# Mutating a minibinder against a 4Fe-4S ferredoxin-type protein

The target was a 4Fe-4S ferredoxin-type domain-containing protein from Chloroflexota.

Target sequence: MKQIKVDVEKCTGCGQCALTCSFKNVDKFELNQSNIRIIQWEDICLSVPSLCQQCSDTPCIVSCPTEAISVNSATGAIIIDTDLCTQCYECQEACRYQVIHTTLDGYPLTCDLCGGTPKCVAVCFPGALRFEEIHDAEKEPFKVLASILSDRASGKLVSPPAELSSRSVT

Starting binder sequence: DEFPEKNIDGRIKFAKELSKKQFFEYFKQYFKQFKKNRKKYSSGKNYYKRLVAIFHFIIMYIIYIKYLIEN

Structure prediction before any mutation:
């Protein structure tokens, strides 16, 4: 099952991925309708893409009271069934990384991997985004992004990547 | 460190999905973000990132002009 892997050291913060994603979602360049977003910390000169980490324990799914959230068996992407969704947003609160956003119609906005051909990867000129098979040892770049997003979501001070690569992340 | 040719292909493919008006809007939004990011220039590693972002902006502008001439 392929996932979007991120090498945070290669991200230039250009935002092309977010523009492309918003266009896929709403046929307009509206960054608040993008699943992937660039998060910036100017004081440490860090820019990273924020996106669904495709968690194996799926806290968003577990939290949903109407079972409106599932995993696409073909792609591994998180899917929202708007017929079942009550717009309670328990999934947004459950997400460790705060990467579930809101559609114009008030539903949870989640990454569908563009059906298995992620457009954000296709336009990432520095190669910071890669769509690759997951092996047993997730490499340090993926763990670094997850740690950055988790620290941000919990209100913690975000550390530079070099410090995070020496830190255990569960 | 180099700008891989395959990433250019993905950007060209996306550009071809757009009308001329949509491509202009895409370019306008990209330039707006590029202006915002130019002030993040500070260290040796960020120096290289800024050079890469400038090069990417130039490439996207060339692609846009080529698209306008051919269509």
């Amino acid at each position: 099952m392929k996932q979007i892997k991120v090498d945070v050291e290669k991200c230039t913060g250009c935002g092309q991925c977010a523009l492309t994603c918003s266009f896929k979602n709403v046929d307009k360049f509206e960054l608040n309708q993008s699943n992937i977003r660039i998060i910036q910390w100017e004081d440490i000169c860090l820019s990273v893409p924020s996106l669904c980490q495709q968690c194996s324990d799926t806290p968003c799914i577990v939290s949903c009271p109407t079972e409106a959230i599932s995993v696409n068996s073909a792609t591994g992407a998180i899917i929202i069934d708007t017929d079942l969704c009550t717009q309670c947003y328990e999934c947004q609160e459950a997400c460790r990384y705060q990467v579930i956003h809101t559609t114009l119609d008030g539903y949870p906005l989640t990454c569908d991997l563009c059906g298995g051909t992620p457009k954000c990867v296709a336009v990432c000129f520095p190669g910071a985004l890669r769509f690759e098979e997951i092996h047993d040892a997730e490499k340090e770049p993926f763990k670094v992004l997850a740690s950055i997003l988790s620290d941000r979501a919990s209100g913690k001070l975000v550390s530079p990547p070099a410090e995070l690569s020496s830190r255990s992340v569960t | 460190d180099e700008f891989p040719e395959k990433n250019i292909d993905g950007r060209i493919k996306f550009a071809k999905e757009l009308s001329k008006k949509q491509f202009f809007e895409y370019f306008k939004q990209y330039f707006k973000q590029f202006k915002k990011n130019r002030k993040k220039y500070s260290s040796g590693k960020n120096y290289y990132k800024r050079l890469v972002a400038i090069f990417h902006f130039i490439i996207m502008y060339i692609i846009y002009i080529k698209y306008l001439i051919e269509n």

Every structure and binding effect described here was predicted by computation rather than measured.

## Trial 1: E17A/L18V

In the starting binder, E17 on helix 1 formed a salt bridge with target K119, and L18 in the following loop lay against target F23 and F29. Evaluating E17A/L18V suggested poorer binding, so the starting design remained the current lead.

A17 made no lasting contact, V18 reached only target F23, and binder F14 lost target T20. Either the missing charge pair or the reduced hydrophobic cover could have been responsible.

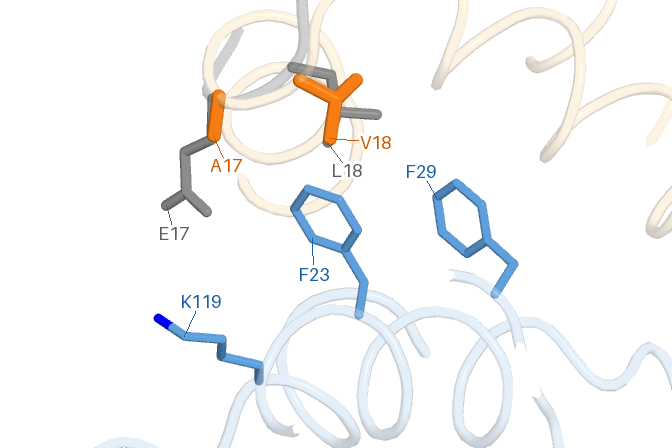
E17A/L18V near target F23, F29 and K119, with old side chains gray, new ones orange and target residues blue. These views use one predicted model apiece and draw its polar contacts as dashes; the discussion ignores those that don't recur across predictions.

## Trial 2: Y26G/M60I

Binder Y26 on helix 2 hydrogen-bonded to target Q16 and rested against L19 and F29, while binder M60 on helix 3 grazed Q16. Y26G/M60I likely disfavored complex formation strongly and was discarded.

The variant could not be placed reliably on the target. Glycine removes the whole side chain and tends to destabilize helices, a plausible cause, although M60I may have contributed.

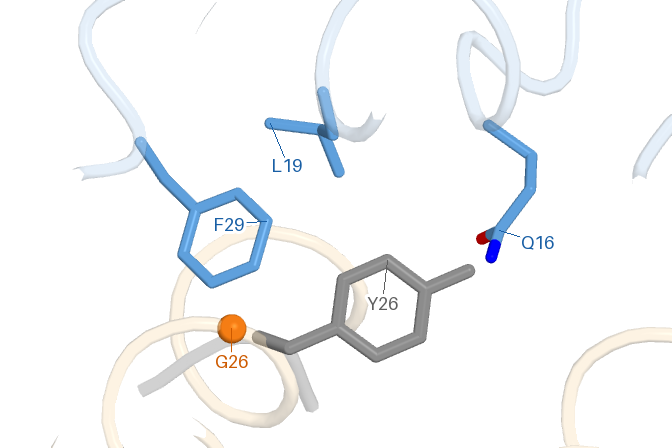
Y26G beside target Q16, L19 and F29.

## Trial 3: Y30W/V52Y

Binder Y30 on helix 2 touched target Q16, and V52 on helix 3 sat against target T12 and F125. The computed verdict on Y30W/V52Y was detrimental, and the current lead stood.

W30 spread across target C14, Q16 and L19, while Y52 kept target F125 but exchanged T12 for P126. The larger rings may have fitted less well despite their reach.

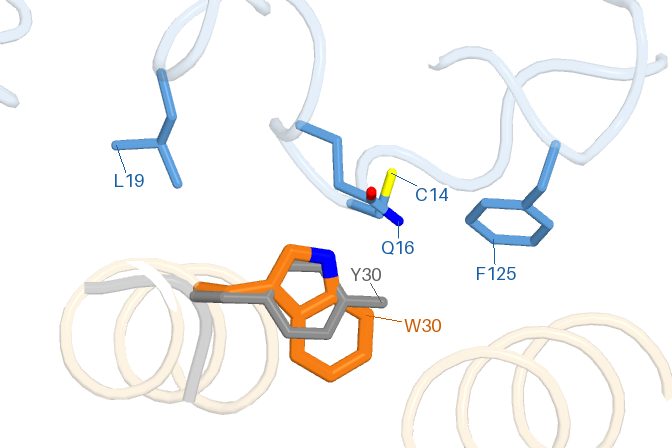
Y30W with target C14, Q16, L19 and F125.

## Trial 4: L18Y/K49Y

Binder L18 contacted target F23 and F29; K49 on helix 3 lay along target E9 and hydrogen-bonded to the C11 backbone. In the prediction, L18Y/K49Y looked like a large step backward and was dropped.

No dependable bound arrangement emerged. Tyrosine may have been too bulky for the leucine site, or unable to replace a flexible, positive lysine beside a glutamate.

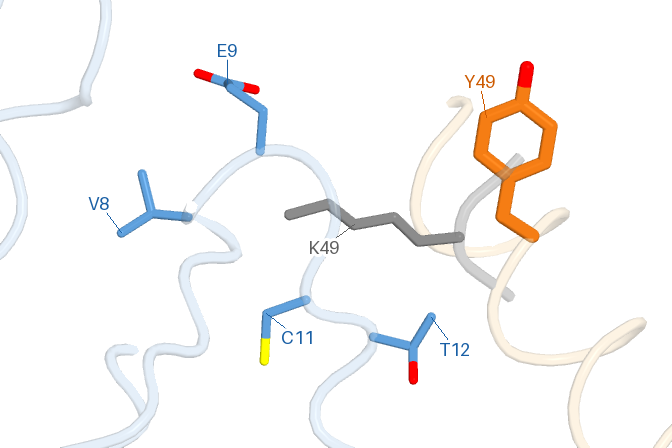
K49Y, overlaid on the earlier design's pose, near target V8, E9, C11 and T12.

## Trial 5: F14P/Q22R

Binder F14 on helix 1 covered target T20, F23, F29 and V123, and Q22 on helix 2 also met target F23. Modelling F14P/Q22R suggested much poorer binding, and neither mutation was kept.

The variant's position on the target was uncertain. Proline lacks the backbone hydrogen-bond donor that a helix needs and may have distorted helix 1, but its effect was not separated from that of Q22R.

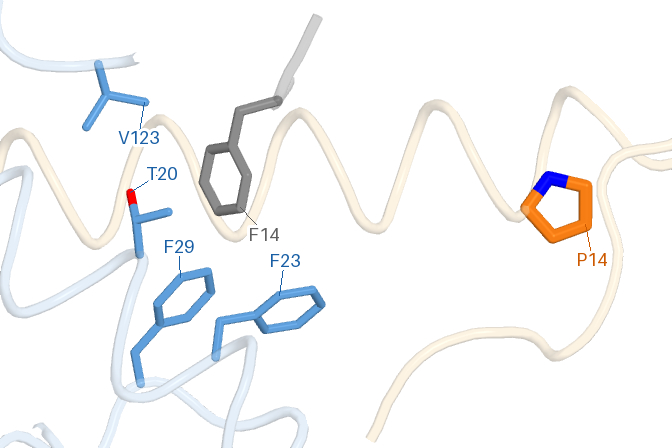
F14P, overlaid on the earlier design's pose, with target T20, F23, F29 and V123.

## Trial 6: V52F/M60S

On binder helix 3, V52 contacted target T12 and F125, and M60 lightly brushed target Q16. V52F/M60S likely disfavored complex formation, leaving the current lead in place.

F52 lost target F125 and only skimmed T12, while S60 stayed marginal. Together with trial 3, this hinted that position 52 had little room for an aromatic ring.

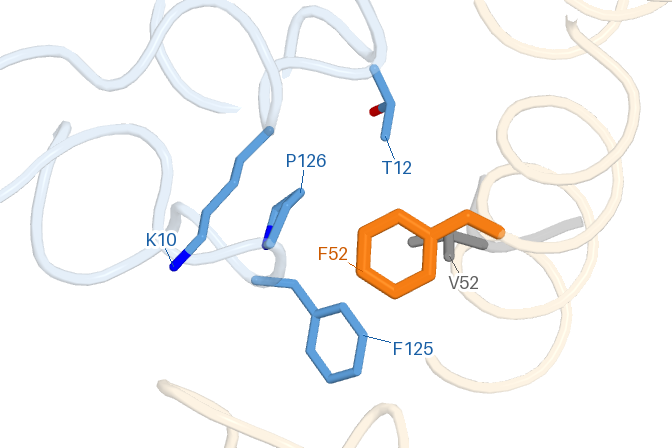
V52F near target K10, T12, F125 and P126.

## Trial 7: E25D/Y26F

Binder E25 on helix 2 leaned on target F29, and its neighbor Y26 hydrogen-bonded to target Q16 while touching L19 and F29. E25D/Y26F was predicted to be detrimental and was set aside.

F26 contacted all three target residues but, lacking a hydroxyl, lost the hydrogen bond. The shorter D25 scarcely reached target F29. Either loss could have mattered.

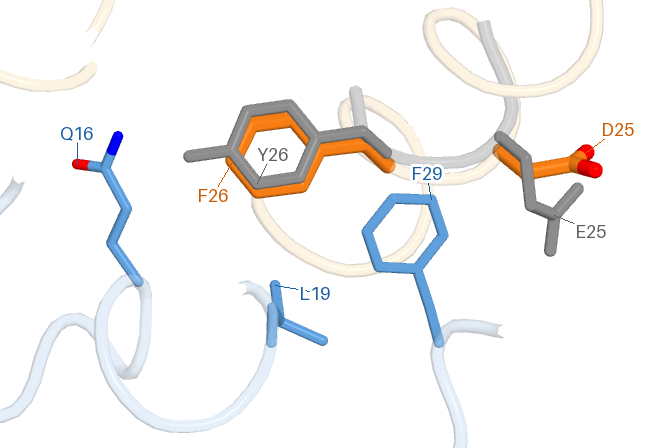
E25D/Y26F beside target Q16, L19 and F29.

## Trial 8: F14L/Q29E

Binder F14 lay over target T20, F23, F29 and V123, and Q29 on helix 2 touched target L19. As modelled, F14L/Q29E looked like a step backward and was not retained.

The complex was too uncertain for its contacts to explain this. One possibility was the cost of placing a negative charge against hydrophobic target L19.

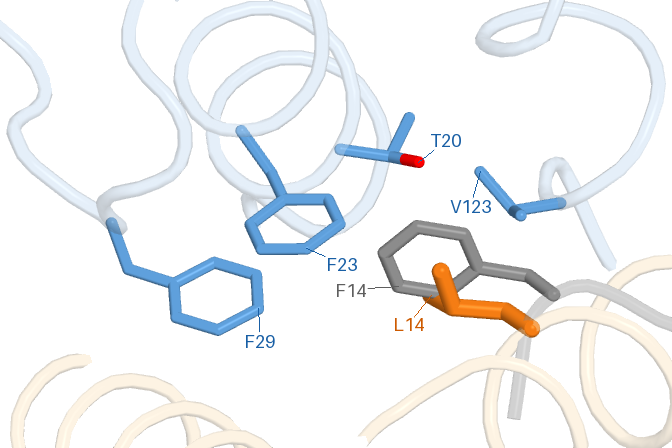
F14L with target T20, F23, F29 and V123.

## Trial 9: Q33A/N37S

On binder helix 2, Q33 touched target L19, and N37 hydrogen-bonded to target Q40 and the G13 backbone. Assessing Q33A/N37S suggested poorer binding, so the current lead was unchanged.

A33 only grazed target G13 and C14, and S37 met target G13 without either hydrogen bond. The shorter side chains probably could not reach their former partners.

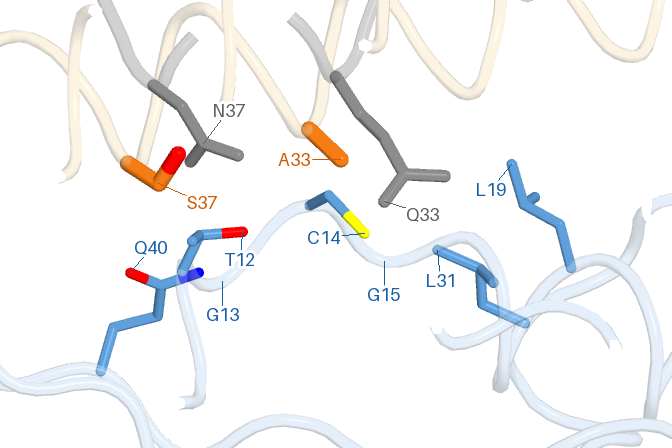
Q33A/N37S near target G13, C14, L19 and Q40.

## Trial 10: L18R/N37Q

Binder L18 rested on target F23 and F29, while N37 bonded to target G13 and Q40. L18R/N37Q likely disfavored complex formation by a wide margin and was rejected.

No trustworthy placement was found. Arginine would bring charge to an aromatic patch, and glutamine's extra methylene could misalign the hydrogen bonds; both remained conjectures.

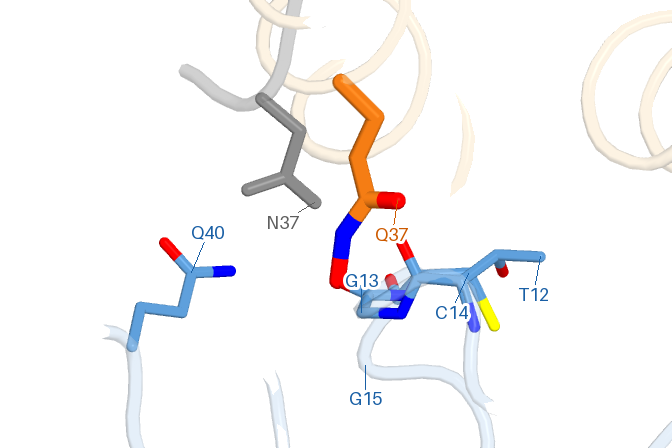
N37Q beside target T12, G13, C14, G15 and Q40.

## Trial 11: Q29L/K40I

Binder Q29 contacted target L19. Farther along helix 2, binder K40 hydrogen-bonded to target Q40 and formed a salt bridge with E42. The computed verdict on Q29L/K40I was beneficial, and this variant became the current lead.

L29 touched both target L19 and F29, and I40 lay against target E42. Binder K36 now bonded to target Q40, while binder Q33 bonded to the target G13 backbone and touched C14. Better hydrophobic packing and the rearranged hydrogen bonds may have outweighed the lost salt bridge.

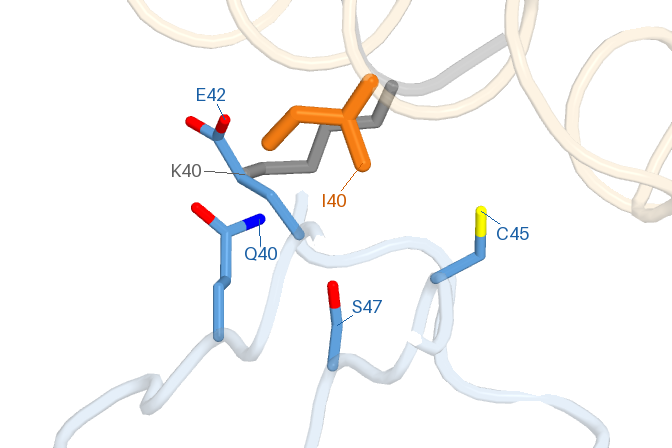
K40I with target Q40, E42, C45 and S47.

## Trial 12: F14K/I40T

In the current lead, F14 contacted target T20, F23 and F29, and I40 touched target E42. In the prediction, F14K/I40T looked like a wash and was not carried forward.

K14 had no stable partner, and T40 met target C45. Among other shifts, binder L29 lost target F29, while binder R11 gained a hydrogen bond to target Q16, and binder A53 and I59 reached target T12 and F125, respectively. These gains may have compensated; the ring at position 14 appeared dispensable here.

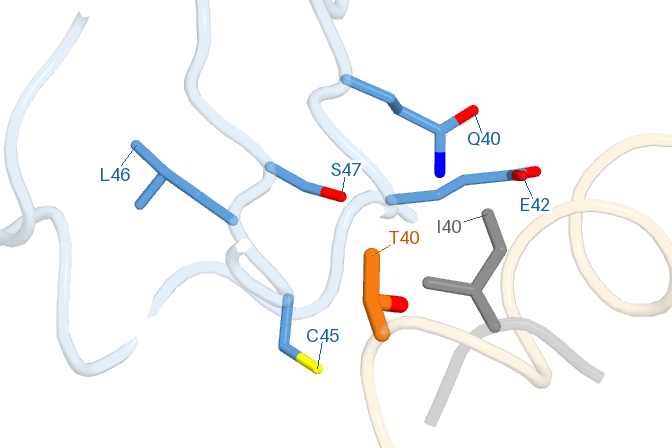
I40T near target Q40, E42 and C45.

## Trial 13: R11I/H56E

Binder R11 on helix 1 lay against target Q16, V123 and F125. H56 on binder helix 3 hydrogen-bonded to target Q16 and touched F125. Evaluating R11I/H56E suggested better binding, and both mutations joined the current lead.

I11 contacted only target V123, while E56 hydrogen-bonded to target T12 and touched C14 and F125. Binder F3 and I8 also reached target F125, and binder Y30 reached target C14, although binder Q33 lost its hydrogen bond. The new bond and fuller enclosure of target F125 plausibly helped, but neither mutation was tested alone.

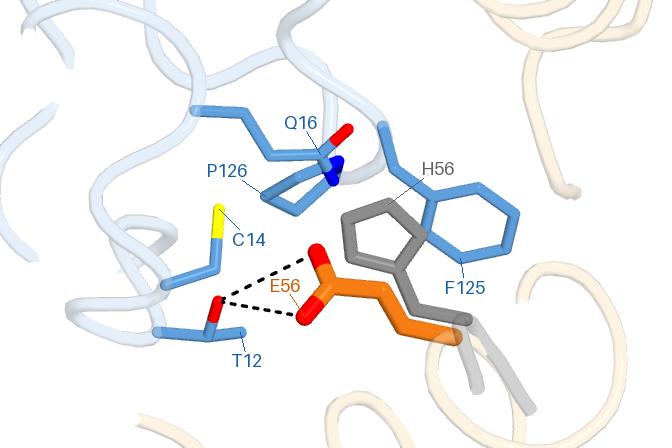
H56E with target T12, C14, Q16 and F125.

## Trial 14: E56Q/I59M

On binder helix 3, E56 bonded to target T12 and touched C14 and F125, and I59 also met target F125. E56Q/I59M likely left complex formation essentially unaffected, so the current lead was retained.

Both new residues reproduced the old contacts, with some shifts elsewhere. This suggested that hydrogen bonding at position 56 mattered more than negative charge.

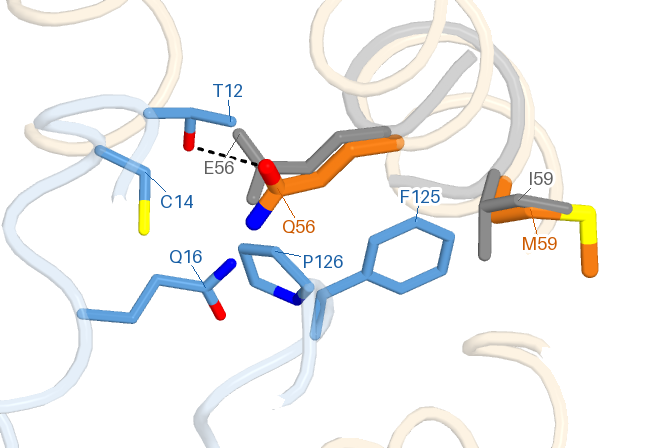
E56Q/I59M beside target T12, C14 and F125.

## Trial 15: F14R/Y26F

Binder F14 covered target T20, F23, F29 and V123, while Y26 bonded to target Q16 and contacted L19 and F29. F14R/Y26F was computed to be detrimental and was discarded.

R14 kept only target V123 and brought its positive charge close to target K119. F26 again preserved the packing but lost the hydrogen bond. Repulsion, the missing bond or both could have explained the result.

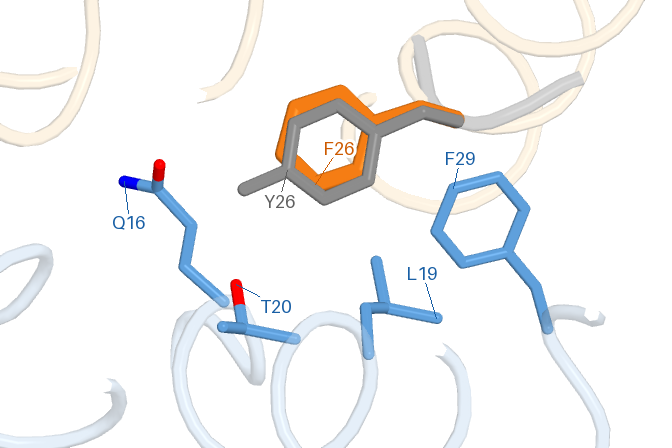
Y26F with target Q16, L19, T20 and F29.

## Trial 16: L29F/V52A

Binder L29 touched target L19 and F29, and binder V52 touched target T12 and F125. As modelled, L29F/V52A looked neither better nor worse, and the current lead stood.

The new phenylalanine contacted target G15, L19 and L31, and A52 met target P126. Binder N46 and Y48 gained hydrogen bonds to the target backbone, while binder Y41 lost one to target S47. These exchanges apparently balanced, and position 52 seemed to tolerate shrinking better than enlargement.

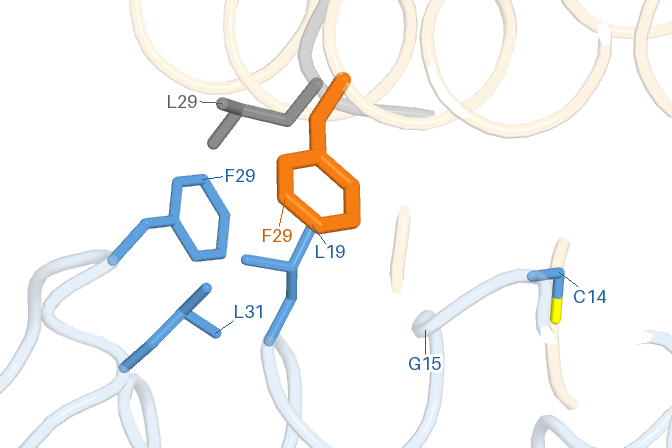
Binder L29F near target G15, L19, F29 and L31.

## Trial 17: E25L/Y30R

On binder helix 2, E25 rested against target F29, and Y30 against target C14 and Q16. Modelling E25L/Y30R suggested poorer binding, and the pair was dropped.

L25 kept target F29, and R30 hydrogen-bonded to target Q16 and the C14 backbone, while binder M60 lost Q16. The contacts did not readily explain the decline, though partly burying arginine's charge may have been costly.

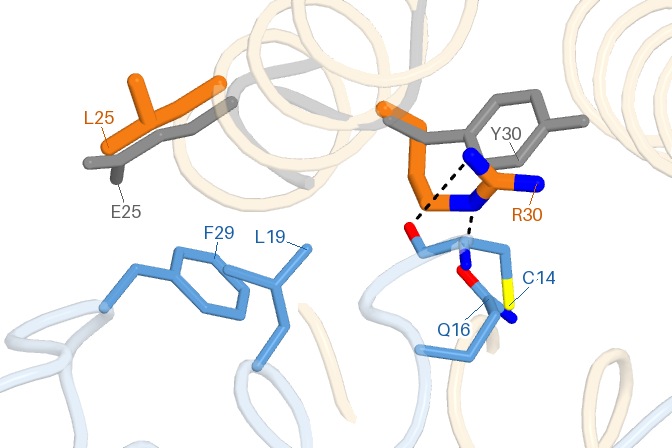
E25L/Y30R with target C14, Q16, L19 and F29.

## Trial 18: F3S/N7A

F3, in the binder's N-terminal loop, touched target F125. N7 on binder helix 1 also touched it and hydrogen-bonded to the target C124 backbone. F3S/N7A likely favored complex formation, and the variant became the current lead.

S3 made no persistent contact, and A7 kept only target F125. Binder E2 gained a salt bridge with target R130, and binder V52 reached target P126. Smaller side chains may have let the N-terminus settle more favorably, although their separate contributions were unknown.

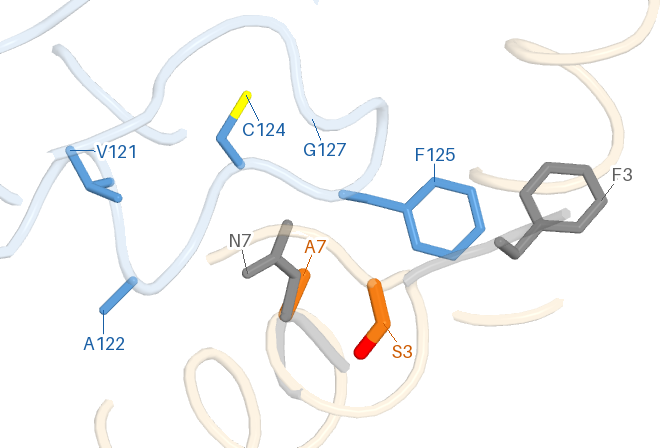
F3S/N7A near target V121, A122, C124, F125 and G127.

## The design carrying F3S/N7A/R11I/Q29L/K40I/H56E

The best design overall combined the mutations from trials 11, 13 and 18. It was predicted to bind far better than the starting design, and its interface was modelled with confidence.

Final binder sequence: DESPEKAIDGIIKFAKELSKKQFFEYFKLYFKQFKKNRKIYSSGKNYYKRLVAIFEFIIMYIIYIKYLIEN

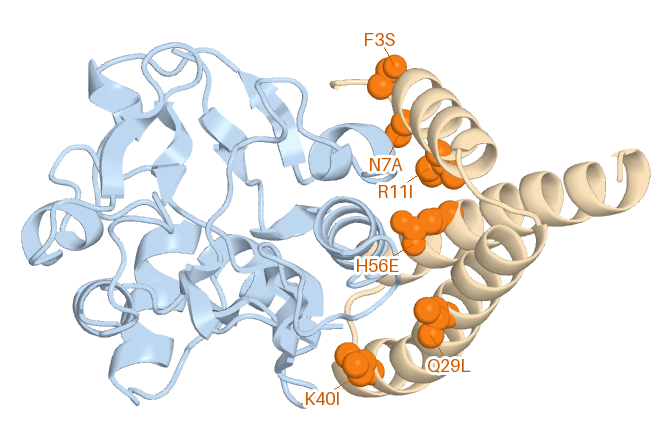
The final complex, with the target pale blue, the binder pale orange and side chains that differ from the start as orange spheres.

## What the target wants from a binder

Because mutations came in pairs, preferences at single positions were inferences. The predictions favored hydrophobic cover for two target patches. Target L19, F23 and F29 were met chiefly by binder F14, L18, Y26 and L29, although position 14 tolerated lysine in one pairing and position 29 phenylalanine in another. Target V123 and F125 were met by binder P4, A7, I8, I11, F55 and I59, with small residues favored at positions 3 and 7.

The predictions also favored well-placed hydrogen bonds from the binder: tyrosine at 26 to target Q16, asparagine at 37 to target Q40 and the T12 and G13 backbone, lysine at 49 to the target C11 backbone, and glutamate or glutamine at 56 to target T12. Binder position 40 did not need a charge.

The predictions disfavored variants that replaced binder L18, Y26, Y30 or N37, put an aromatic ring at 52, or introduced glycine or proline within a helix. Negative charge at 29 and arginine at 14, near target K119, also accompanied poorer predicted binding. Larger side chains and additional contacts did not by themselves ensure a predicted gain.